The target was a DUF2622 domain-containing protein from Morganellaceae.

Target sequence: MSEYLVRVEIYDASIEDYEFLHNAMSGIGMYKSLHIQGLDLKALPDGTYFGASLLTAIALRDRVLAISRPLSSDEPSIFVAQVSDWASCLHSLN

Starting antibody Fv, with the heavy (HC) and light (LC) chains each numbered sequentially: VH: QVQLVQSGAEVKKPGASVKVSCKASGYTFTYDFIHWVRQAPGQGLEWMGYIDPDTGNTKYAQNFQDRVTMTRDTSISTAYMELSRLRSDDTAVYYCARGSDSGTGIAMDYWGQGTTVTVSS VL: DIVMSQSPSSLSASVGDRVTITCKSSQSITLRYLGKNVLAWYQQKPGKSPKLLIYWADKLESGVPDRFSGSGSGTDFTLTISSLQPEDFATYYCQQTFNLFTFGQGTKLEIK

Here is the predicted structure of the unmutated complex.
Amino acid sequence: MSEYLVRVEIYDASIEDYEFLHNAMSGIGMYKSLHIQGLDLKALPDGTYFGASLLTAIALRDRVLAISRPLSSDEPSIFVAQVSDWASCLHSLN
Amino acid sequence: QVQLVQSGAEVKKPGASVKVSCKASGYTFTYDFIHWVRQAPGQGLEWMGYIDPDTGNTKYAQNFQDRVTMTRDTSISTAYMELSRLRSDDTAVYYCARGSDSGTGIAMDYWGQGTTVTVSS
Amino acid sequence: DIVMSQSPSSLSASVGDRVTITCKSSQSITLRYLGKNVLAWYQQKPGKSPKLLIYWADKLESGVPDRFSGSGSGTDFTLTISSLQPEDFATYYCQQTFNLFTFGQGTKLEIK
Repeated sequence: MSEYLVRVEIYDASIEDYEFLHNAMSGIGMYKSLHIQGLDLKALPDGTYFGASLLTAIALRDRVLAISRPLSSDEPSIFVAQVSDWASCLHSLN
Repeated sequence: QVQLVQSGAEVKKPGASVKVSCKASGYTFTYDFIHWVRQAPGQGLEWMGYIDPDTGNTKYAQNFQDRVTMTRDTSISTAYMELSRLRSDDTAVYYCARGSDSGTGIAMDYWGQGTTVTVSS
Repeated sequence: DIVMSQSPSSLSASVGDRVTITCKSSQSITLRYLGKNVLAWYQQKPGKSPKLLIYWADKLESGVPDRFSGSGSGTDFTLTISSLQPEDFATYYCQQTFNLFTFGQGTKLEIK
């Protein structure tokens, strides 16, 4: 099981398109919020997702592309990285 | 509806091989891992391995590493598990199960009906 | 490898009782960055395939009655049935999915 950060940019998307994106990403285990040890739930920056998967980075990118391409007027911009270390400055989700 | 349908019961002699099939329907076959889990009579569940149907990549439990082969045929949405050099203690019910992708593949949300394999002299 | 130990091995209870089954892992099964516990609970009735009850240690699978709940973190996990029903006769298994997919040995629940 690997932990990934995914950045997705879609173009000319509506509020409903972003809601669909968030729901579909959560369906593959990629979430727009994150628990940080000893802190409350934190929001990731817009278009940024974190999660765990058995998929390789390439396979995960392909799933994200399949989700995001119908929601974007232009080819989505996607970056997938397996996390080995991180640091953050994030806003709390109530 | 998601369904996993397995091949029928098998009776084998020690030293033979068995190949069990698992046909998936009701979802996109290549999107979710297929696991194989066995249960000997009166015993608990034992994970054997998985296959990623998209790539054909496999991971096997150490106990089965040298005797198990997991394959798939994406054209008919079917996964296979072959266990070789059978012993009497391989007598069990063999299940296929879908790794849940709706919650990250962290659980097995749909199971086949099981295939009874009996190994006797 | 991660060993999953369930307690008790068997349990007798009456309809309406609160039932608690525990599962302990030999090492933490909390994802380092996501902070979630990769533990599932299954119910298996005689002659049937296992059925998923709980995932992420505390999330109820769709269609599972809300008398079932999961709790715990790190190495110590609990399945609770708040009011036992006759159809809850089964064997219950925990499973870790942090590193490979090992099951606990099972807990057989019998009605008195």

All structures and effects on binding described here were computed, not measured in experiments.

Round 1 tested HC p.Tyr31Phe in CDR-H1, where the tyrosine lay against target Arg63 and hydrogen-bonded to it through the backbone. The prediction was that this substitution may leave the binder about as potent at binding as the current lead, then the starting design. Phenylalanine kept the backbone bond but lost the packing, while LC Leu34 gained contact with target Ala52. The tyrosine hydroxyl appeared dispensable, but the change was not kept.

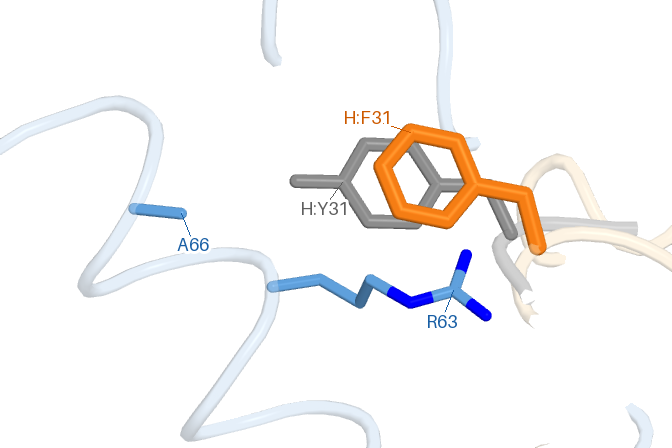
HC p.Tyr31Phe near target Arg63 and Ala66, with the old side chain in gray, the new one in orange and target residues in blue. Dashes in these pictures mark polar contacts in a single prediction; only those that persist from model to model count as bonds in the text.

Round 2 made HC p.Phe33Val, replacing a CDR-H1 ring that rested on target Leu54 and Leu55. Grafting it onto the current lead left the predicted grip on the target about unchanged. Valine only grazed the leucines. Elsewhere, HC Asp52 formed a salt bridge with target Arg63, HC Ile106 met target Met1, and HC Asp54 approached the like charge of target Asp62. These gains and losses may have balanced, and Phe33 stayed.

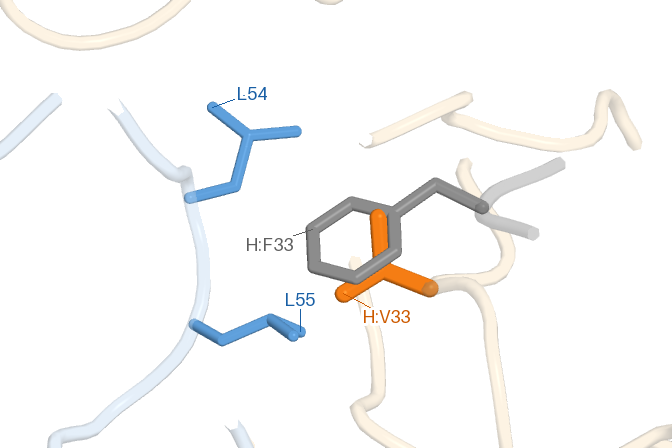
HC p.Phe33Val beside target Leu54 and Leu55.

Round 3 introduced HC p.Asp101Asn in CDR-H3, where aspartate brushed target Gly27 and Ile28. The variant's computed affinity roughly matched that of the current lead. Asparagine skimmed a wider patch, including target Ser53, Leu54 and Leu55, and HC Ile106 settled against target Met1 and Leu54. The negative charge seemed unnecessary in this setting, but removing it offered no advantage, so aspartate remained.

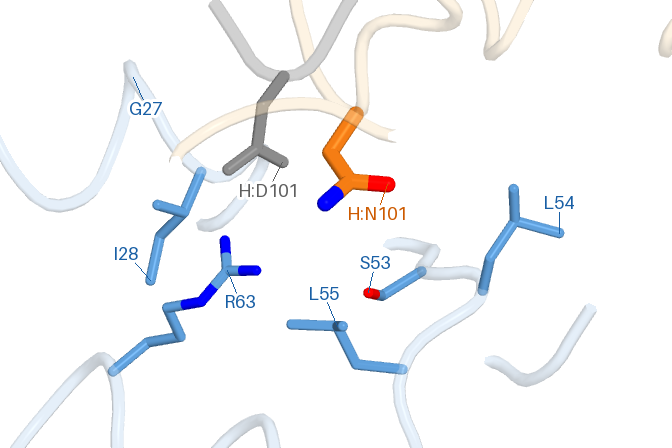
HC p.Asp101Asn with target Gly27, Ile28, Ser53, Leu54, Leu55 and Arg63.

Round 4 replaced the same loosely engaged aspartate with a hydrophobic residue, HC p.Asp101Leu. Binding-wise, the variant was predicted to be essentially unchanged. Leucine leaned on target Leu55, and HC Ile106 again reached target Met1. The added nonpolar contact was apparently too peripheral to matter, and the current lead stood.

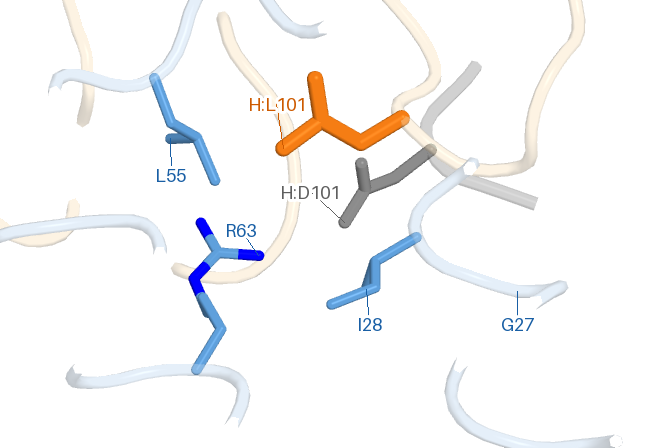
HC p.Asp101Leu with target Gly27, Ile28, Leu55 and Arg63.

Round 5 tried HC p.Tyr50Val at a CDR-H2 tyrosine that had no lasting contact with the target. With this substitution, affinity was expected to decrease. The variant could not be placed reliably on the target and was set aside. Direct contacts did not explain the loss, although the large ring may have supported neighbouring binding loops.

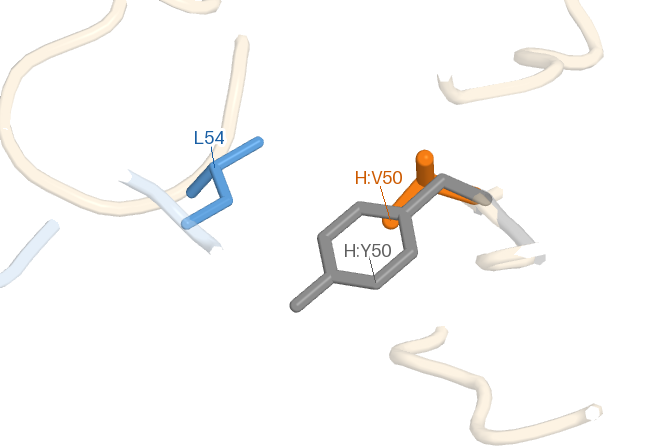
HC p.Tyr50Val near target Leu54, with the variant laid onto the earlier design's pose.

Round 6 tested HC p.Ile106Phe in CDR-H3, where isoleucine only just reached target Met1. The computed call was that binding was up, and the variant became the current lead. Phenylalanine packed against target Met1, Ala52, Ser53 and Leu54, while HC Tyr31 lost its backbone hydrogen bond to target Arg63. The broad ring probably covered a largely nonpolar patch that isoleucine was too short to fill.

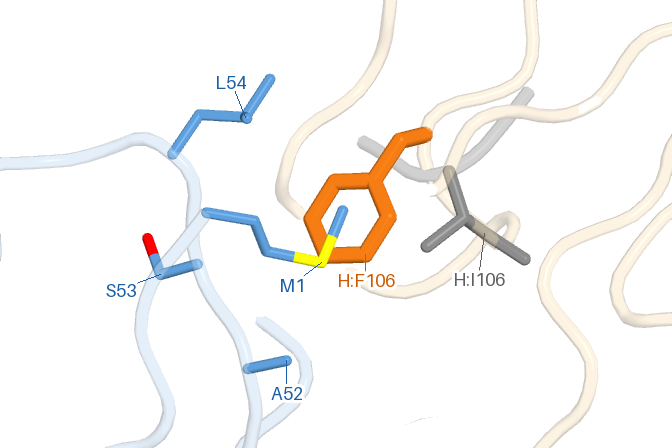
HC p.Ile106Phe among target Met1, Ala52, Ser53 and Leu54.

Round 7 made HC p.Asp52Thr in CDR-H2, where aspartate sat at the fringe of target Leu55 and Arg63. Modelling suggested that this may render the binder less potent at binding than the current lead, and it was dropped. Threonine made the same faint contacts, and HC Tyr31 regained its backbone bond to target Arg63. A plausible cost was the loss of a negative charge near that arginine, since opposite charges attract even without close contact.

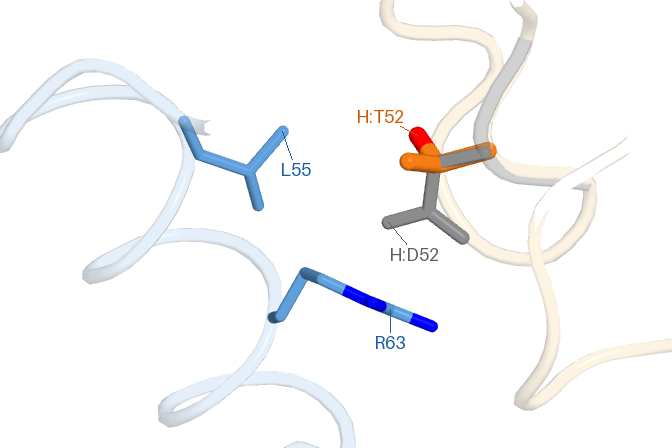
HC p.Asp52Thr near target Leu55 and Arg63, with the old binder laid onto the new pose.

Round 8 brought HC p.Phe33Asn to the ring covering target Leu54 and Leu55. Placing it on the current lead loosened the predicted grip, so it was not retained. No dependable bound arrangement emerged. Because valine had been tolerated here in an earlier background, the likely problem was a polar amide facing the leucines, more than the smaller size.

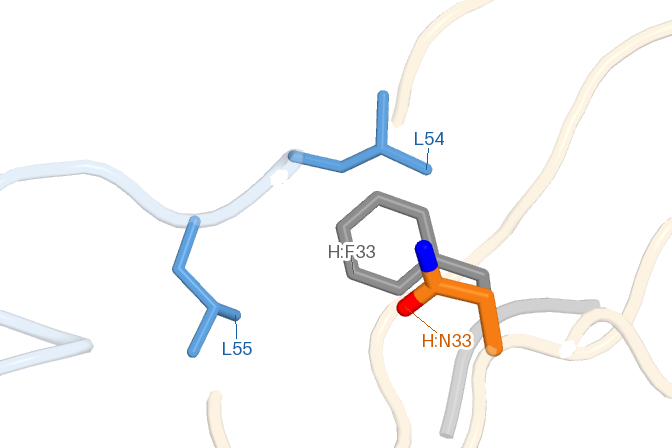
HC p.Phe33Asn beside target Leu54 and Leu55.

Round 9 introduced HC p.Asn57Ser at a CDR-H2 residue in glancing contact with target Thr56. Predicted affinity was about level with the current lead. The shorter serine had no persistent target contact, suggesting that this edge position contributed little. Asparagine was left in place.

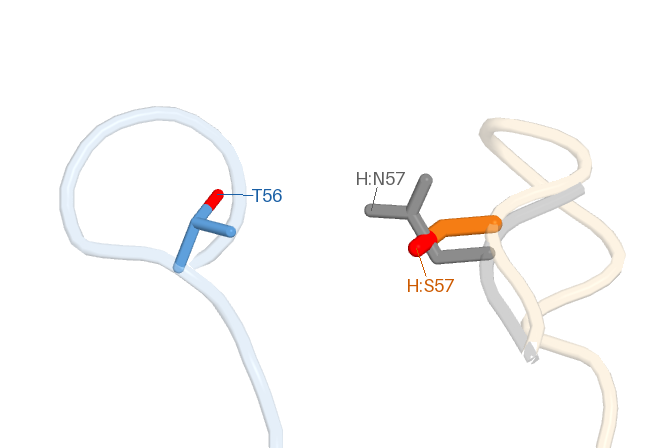
HC p.Asn57Ser near target Thr56.

Round 10 applied HC p.Tyr50Val to the lead carrying HC Phe106, in which the tyrosine lightly touched target Leu54. In terms of predicted binding, the variant was severely impaired and was discarded. Once more, its position on the target was uncertain. So faint a contact hardly explained so large a loss, which again suggested a structural role that a small, branched side chain could not fill.

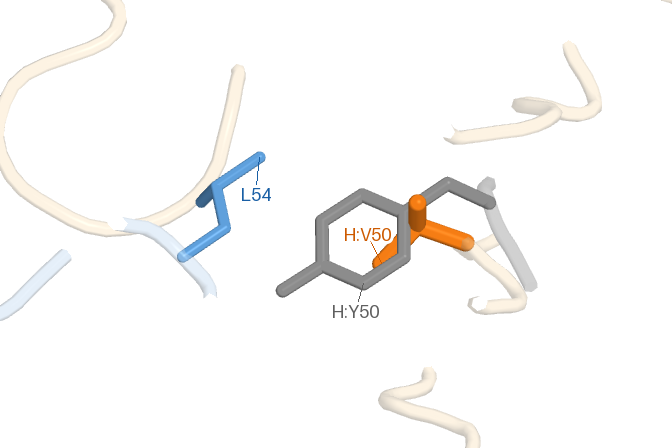
HC p.Tyr50Val shown with target Leu54.

Round 11 tested LC p.Phe98Val in CDR-L3, whose ring grazed target Met1. After this change, affinity was expected to stay put. Valine touched the methionine just as lightly, so the ring was probably adding little at this stage. The substitution was not carried forward.

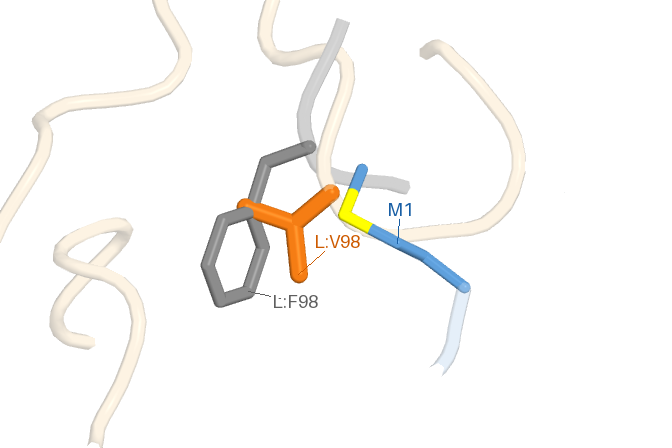
LC p.Phe98Val near target Met1.

Round 12 made HC p.Ser102Phe in CDR-H3, where serine skirted target Ile28 and Gly29. The call here was that predicted binding rose, making this the current lead. The new ring lay against target Gly29 and Tyr31, probably benefiting from the open surface at glycine and an aromatic neighbour. CDR-L1 also shifted: LC Arg32 and Tyr33 let go of target Glu3, LC Leu31 met target Ala52, LC Arg32 met target Trp86, and LC Tyr33 formed a backbone-to-backbone hydrogen bond with target His35. That rearrangement may have contributed as well.

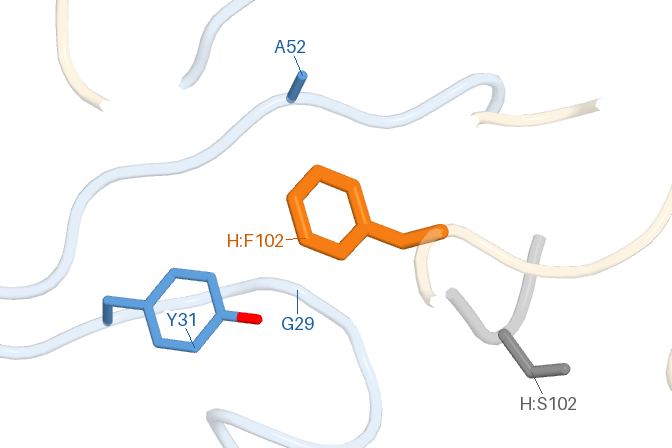
HC p.Ser102Phe with target Gly29, Tyr31 and Ala52, the old binder laid onto the new pose.

Round 13 tried LC p.Thr97Ser, removing a methyl group from a CDR-L3 residue in marginal contact with target Met1. The prediction was that this may make the binder more potent at binding, and it became the current lead. Serine remained just as marginal to the methionine, so the contacts did not explain the gain.

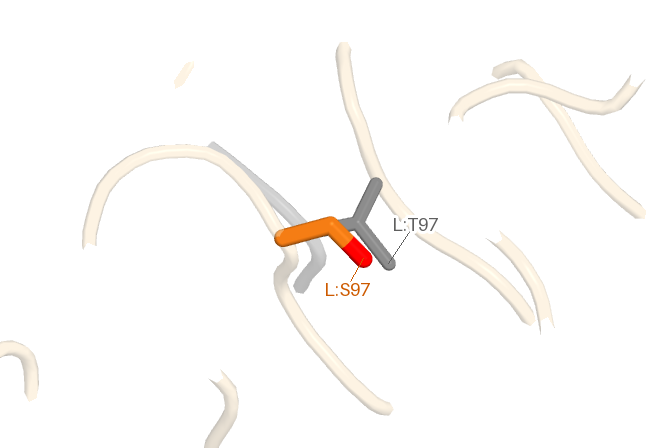
LC p.Thr97Ser, with no target residue close enough to be drawn.

Round 14 introduced LC p.Arg32Leu in CDR-L1, where arginine lay along target Trp86 and hydrogen-bonded to its backbone. Grafting it onto the current lead greatly loosened the modelled grip, and arginine was kept. Leucine instead made a backbone hydrogen bond to target Glu3. LC Leu31 and Tyr33 also moved toward Glu3, giving up contacts around target Gly51 and Ala52. Arginine's long, hydrogen-bonding side chain probably anchored the loop in a way leucine could not.

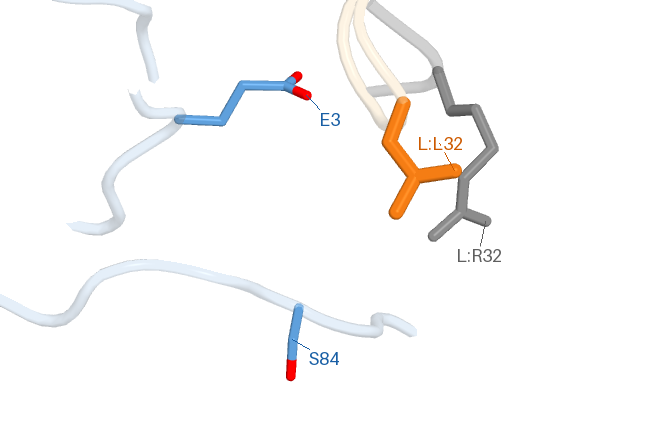
LC p.Arg32Leu near target Glu3 and Ser84, with the old binder laid onto the new pose.

Round 15 tested HC p.Tyr50Phe, with the tyrosine by now packed against target Leu54. The variant's computed affinity was close to that of the current lead, which was retained. Phenylalanine preserved the packing. Taken with the valine results, this suggested that the position depended on a bulky ring far more than on the hydroxyl.

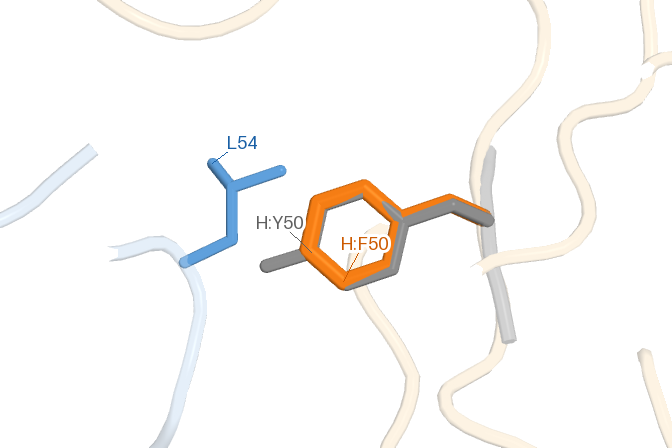
HC p.Tyr50Phe beside target Leu54.

Round 16 made LC p.Tyr33Phe in CDR-L1. This tyrosine nestled among target Leu34, Phe50, Gly51, Ala52 and Trp86, bonding to the His35 backbone through its own backbone and to the Ala52 backbone through its hydroxyl. Binding-wise, the variant was predicted to be impaired and was not adopted. Phenylalanine kept target Phe50 and Trp86 but slid toward Glu3, Val83, Ser84 and Asp85, while HC Asp101 lost its hydrogen bonds to target Ser53 and Leu54. The hydroxyl likely held the ring in position, with consequences for both chains.

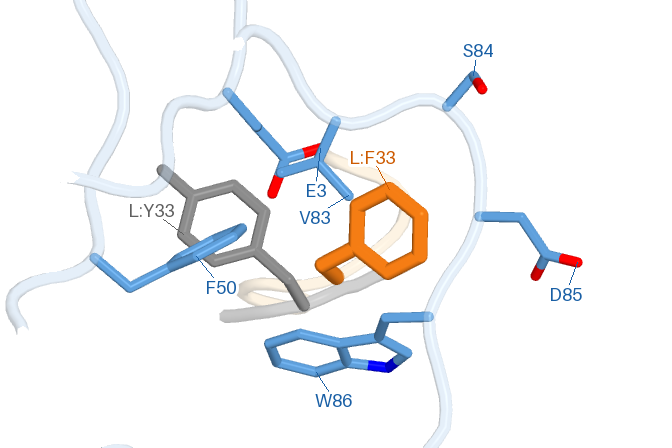
LC p.Tyr33Phe with target Glu3, Phe50, Val83, Ser84, Asp85 and Trp86, the old binder laid onto the new pose.

Round 17 combined HC p.Ser100Glu/LC p.Phe98Tyr. The CDR-H3 serine had brushed target Leu54, and the CDR-L3 phenylalanine by then rested on target Met1. With both substitutions, affinity was expected to increase, and the pair entered the current lead. Glutamate found no stable target partner, while tyrosine kept the packing on Met1. The contacts gave no clear reason for the gain, and neither substitution was tested alone, so neither could be credited.

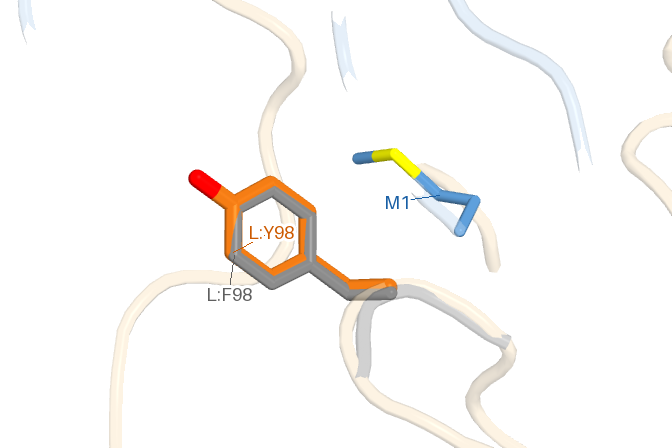
LC p.Phe98Tyr beside target Met1.

Round 18 tried LC p.Leu34Ile in CDR-L1, where leucine pressed against target Tyr31. The computed call was that binding was about flat. Isoleucine left that tyrosine and only skimmed target His35, suggesting that the leucine's packing was not essential. The current lead stayed as it was.

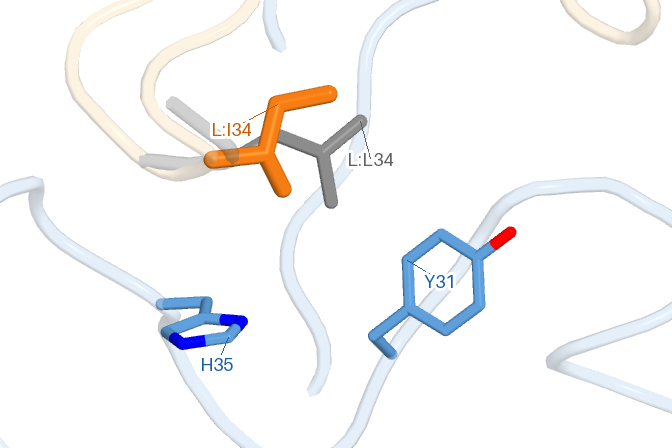
LC p.Leu34Ile near target Tyr31 and His35.

The best design overall came from round 17 and carried HC p.Ser100Glu/p.Ser102Phe/p.Ile106Phe with LC p.Thr97Ser/p.Phe98Tyr. Its predicted binding was far better than that of the starting design, and its interface was modelled with confidence.

Final sequence: VH: QVQLVQSGAEVKKPGASVKVSCKASGYTFTYDFIHWVRQAPGQGLEWMGYIDPDTGNTKYAQNFQDRVTMTRDTSISTAYMELSRLRSDDTAVYYCARGEDFGTGFAMDYWGQGTTVTVSS VL: DIVMSQSPSSLSASVGDRVTITCKSSQSITLRYLGKNVLAWYQQKPGKSPKLLIYWADKLESGVPDRFSGSGSGTDFTLTISSLQPEDFATYYCQQSYNLFTFGQGTKLEIK

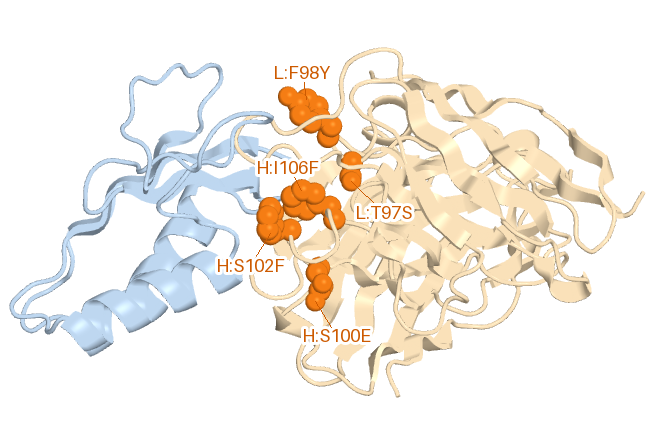
The whole final complex, with the target in pale blue, the binder in pale orange and side chains that differ from the start as orange spheres.

Overall, the predictions favored a binder that covered target Met1 and the stretch from Ala52 to Leu55 with aromatic side chains: HC Phe106, Phe33 and Tyr50, together with LC Tyr98 and Phe101. Another ring at HC 102 extended that cover to target Gly29 and Tyr31. In CDR-L1, they favored LC Arg32 against target Trp86 and LC Tyr33 with its hydroxyl on the target Ala52 backbone. Acidic residues suited the area around target Arg63, where HC Asp54 formed a salt bridge in the final model and aspartate was preferred to threonine at HC 52. HC Asp101 ended up hydrogen-bonded to target Ser53 and Leu54, though it had been replaceable before those bonds formed. LC Ser97 and the HC Glu100/LC Tyr98 pair were also favored, for reasons the contacts left open.

The changes to avoid, according to the predictions, were shrinking the ring at HC 50 to valine, putting polar asparagine at HC 33, removing the charge at HC 52, exchanging LC Arg32 for leucine and taking the hydroxyl from LC Tyr33. HC 31, HC 57 and LC 34 tolerated the conservative substitutions tried there.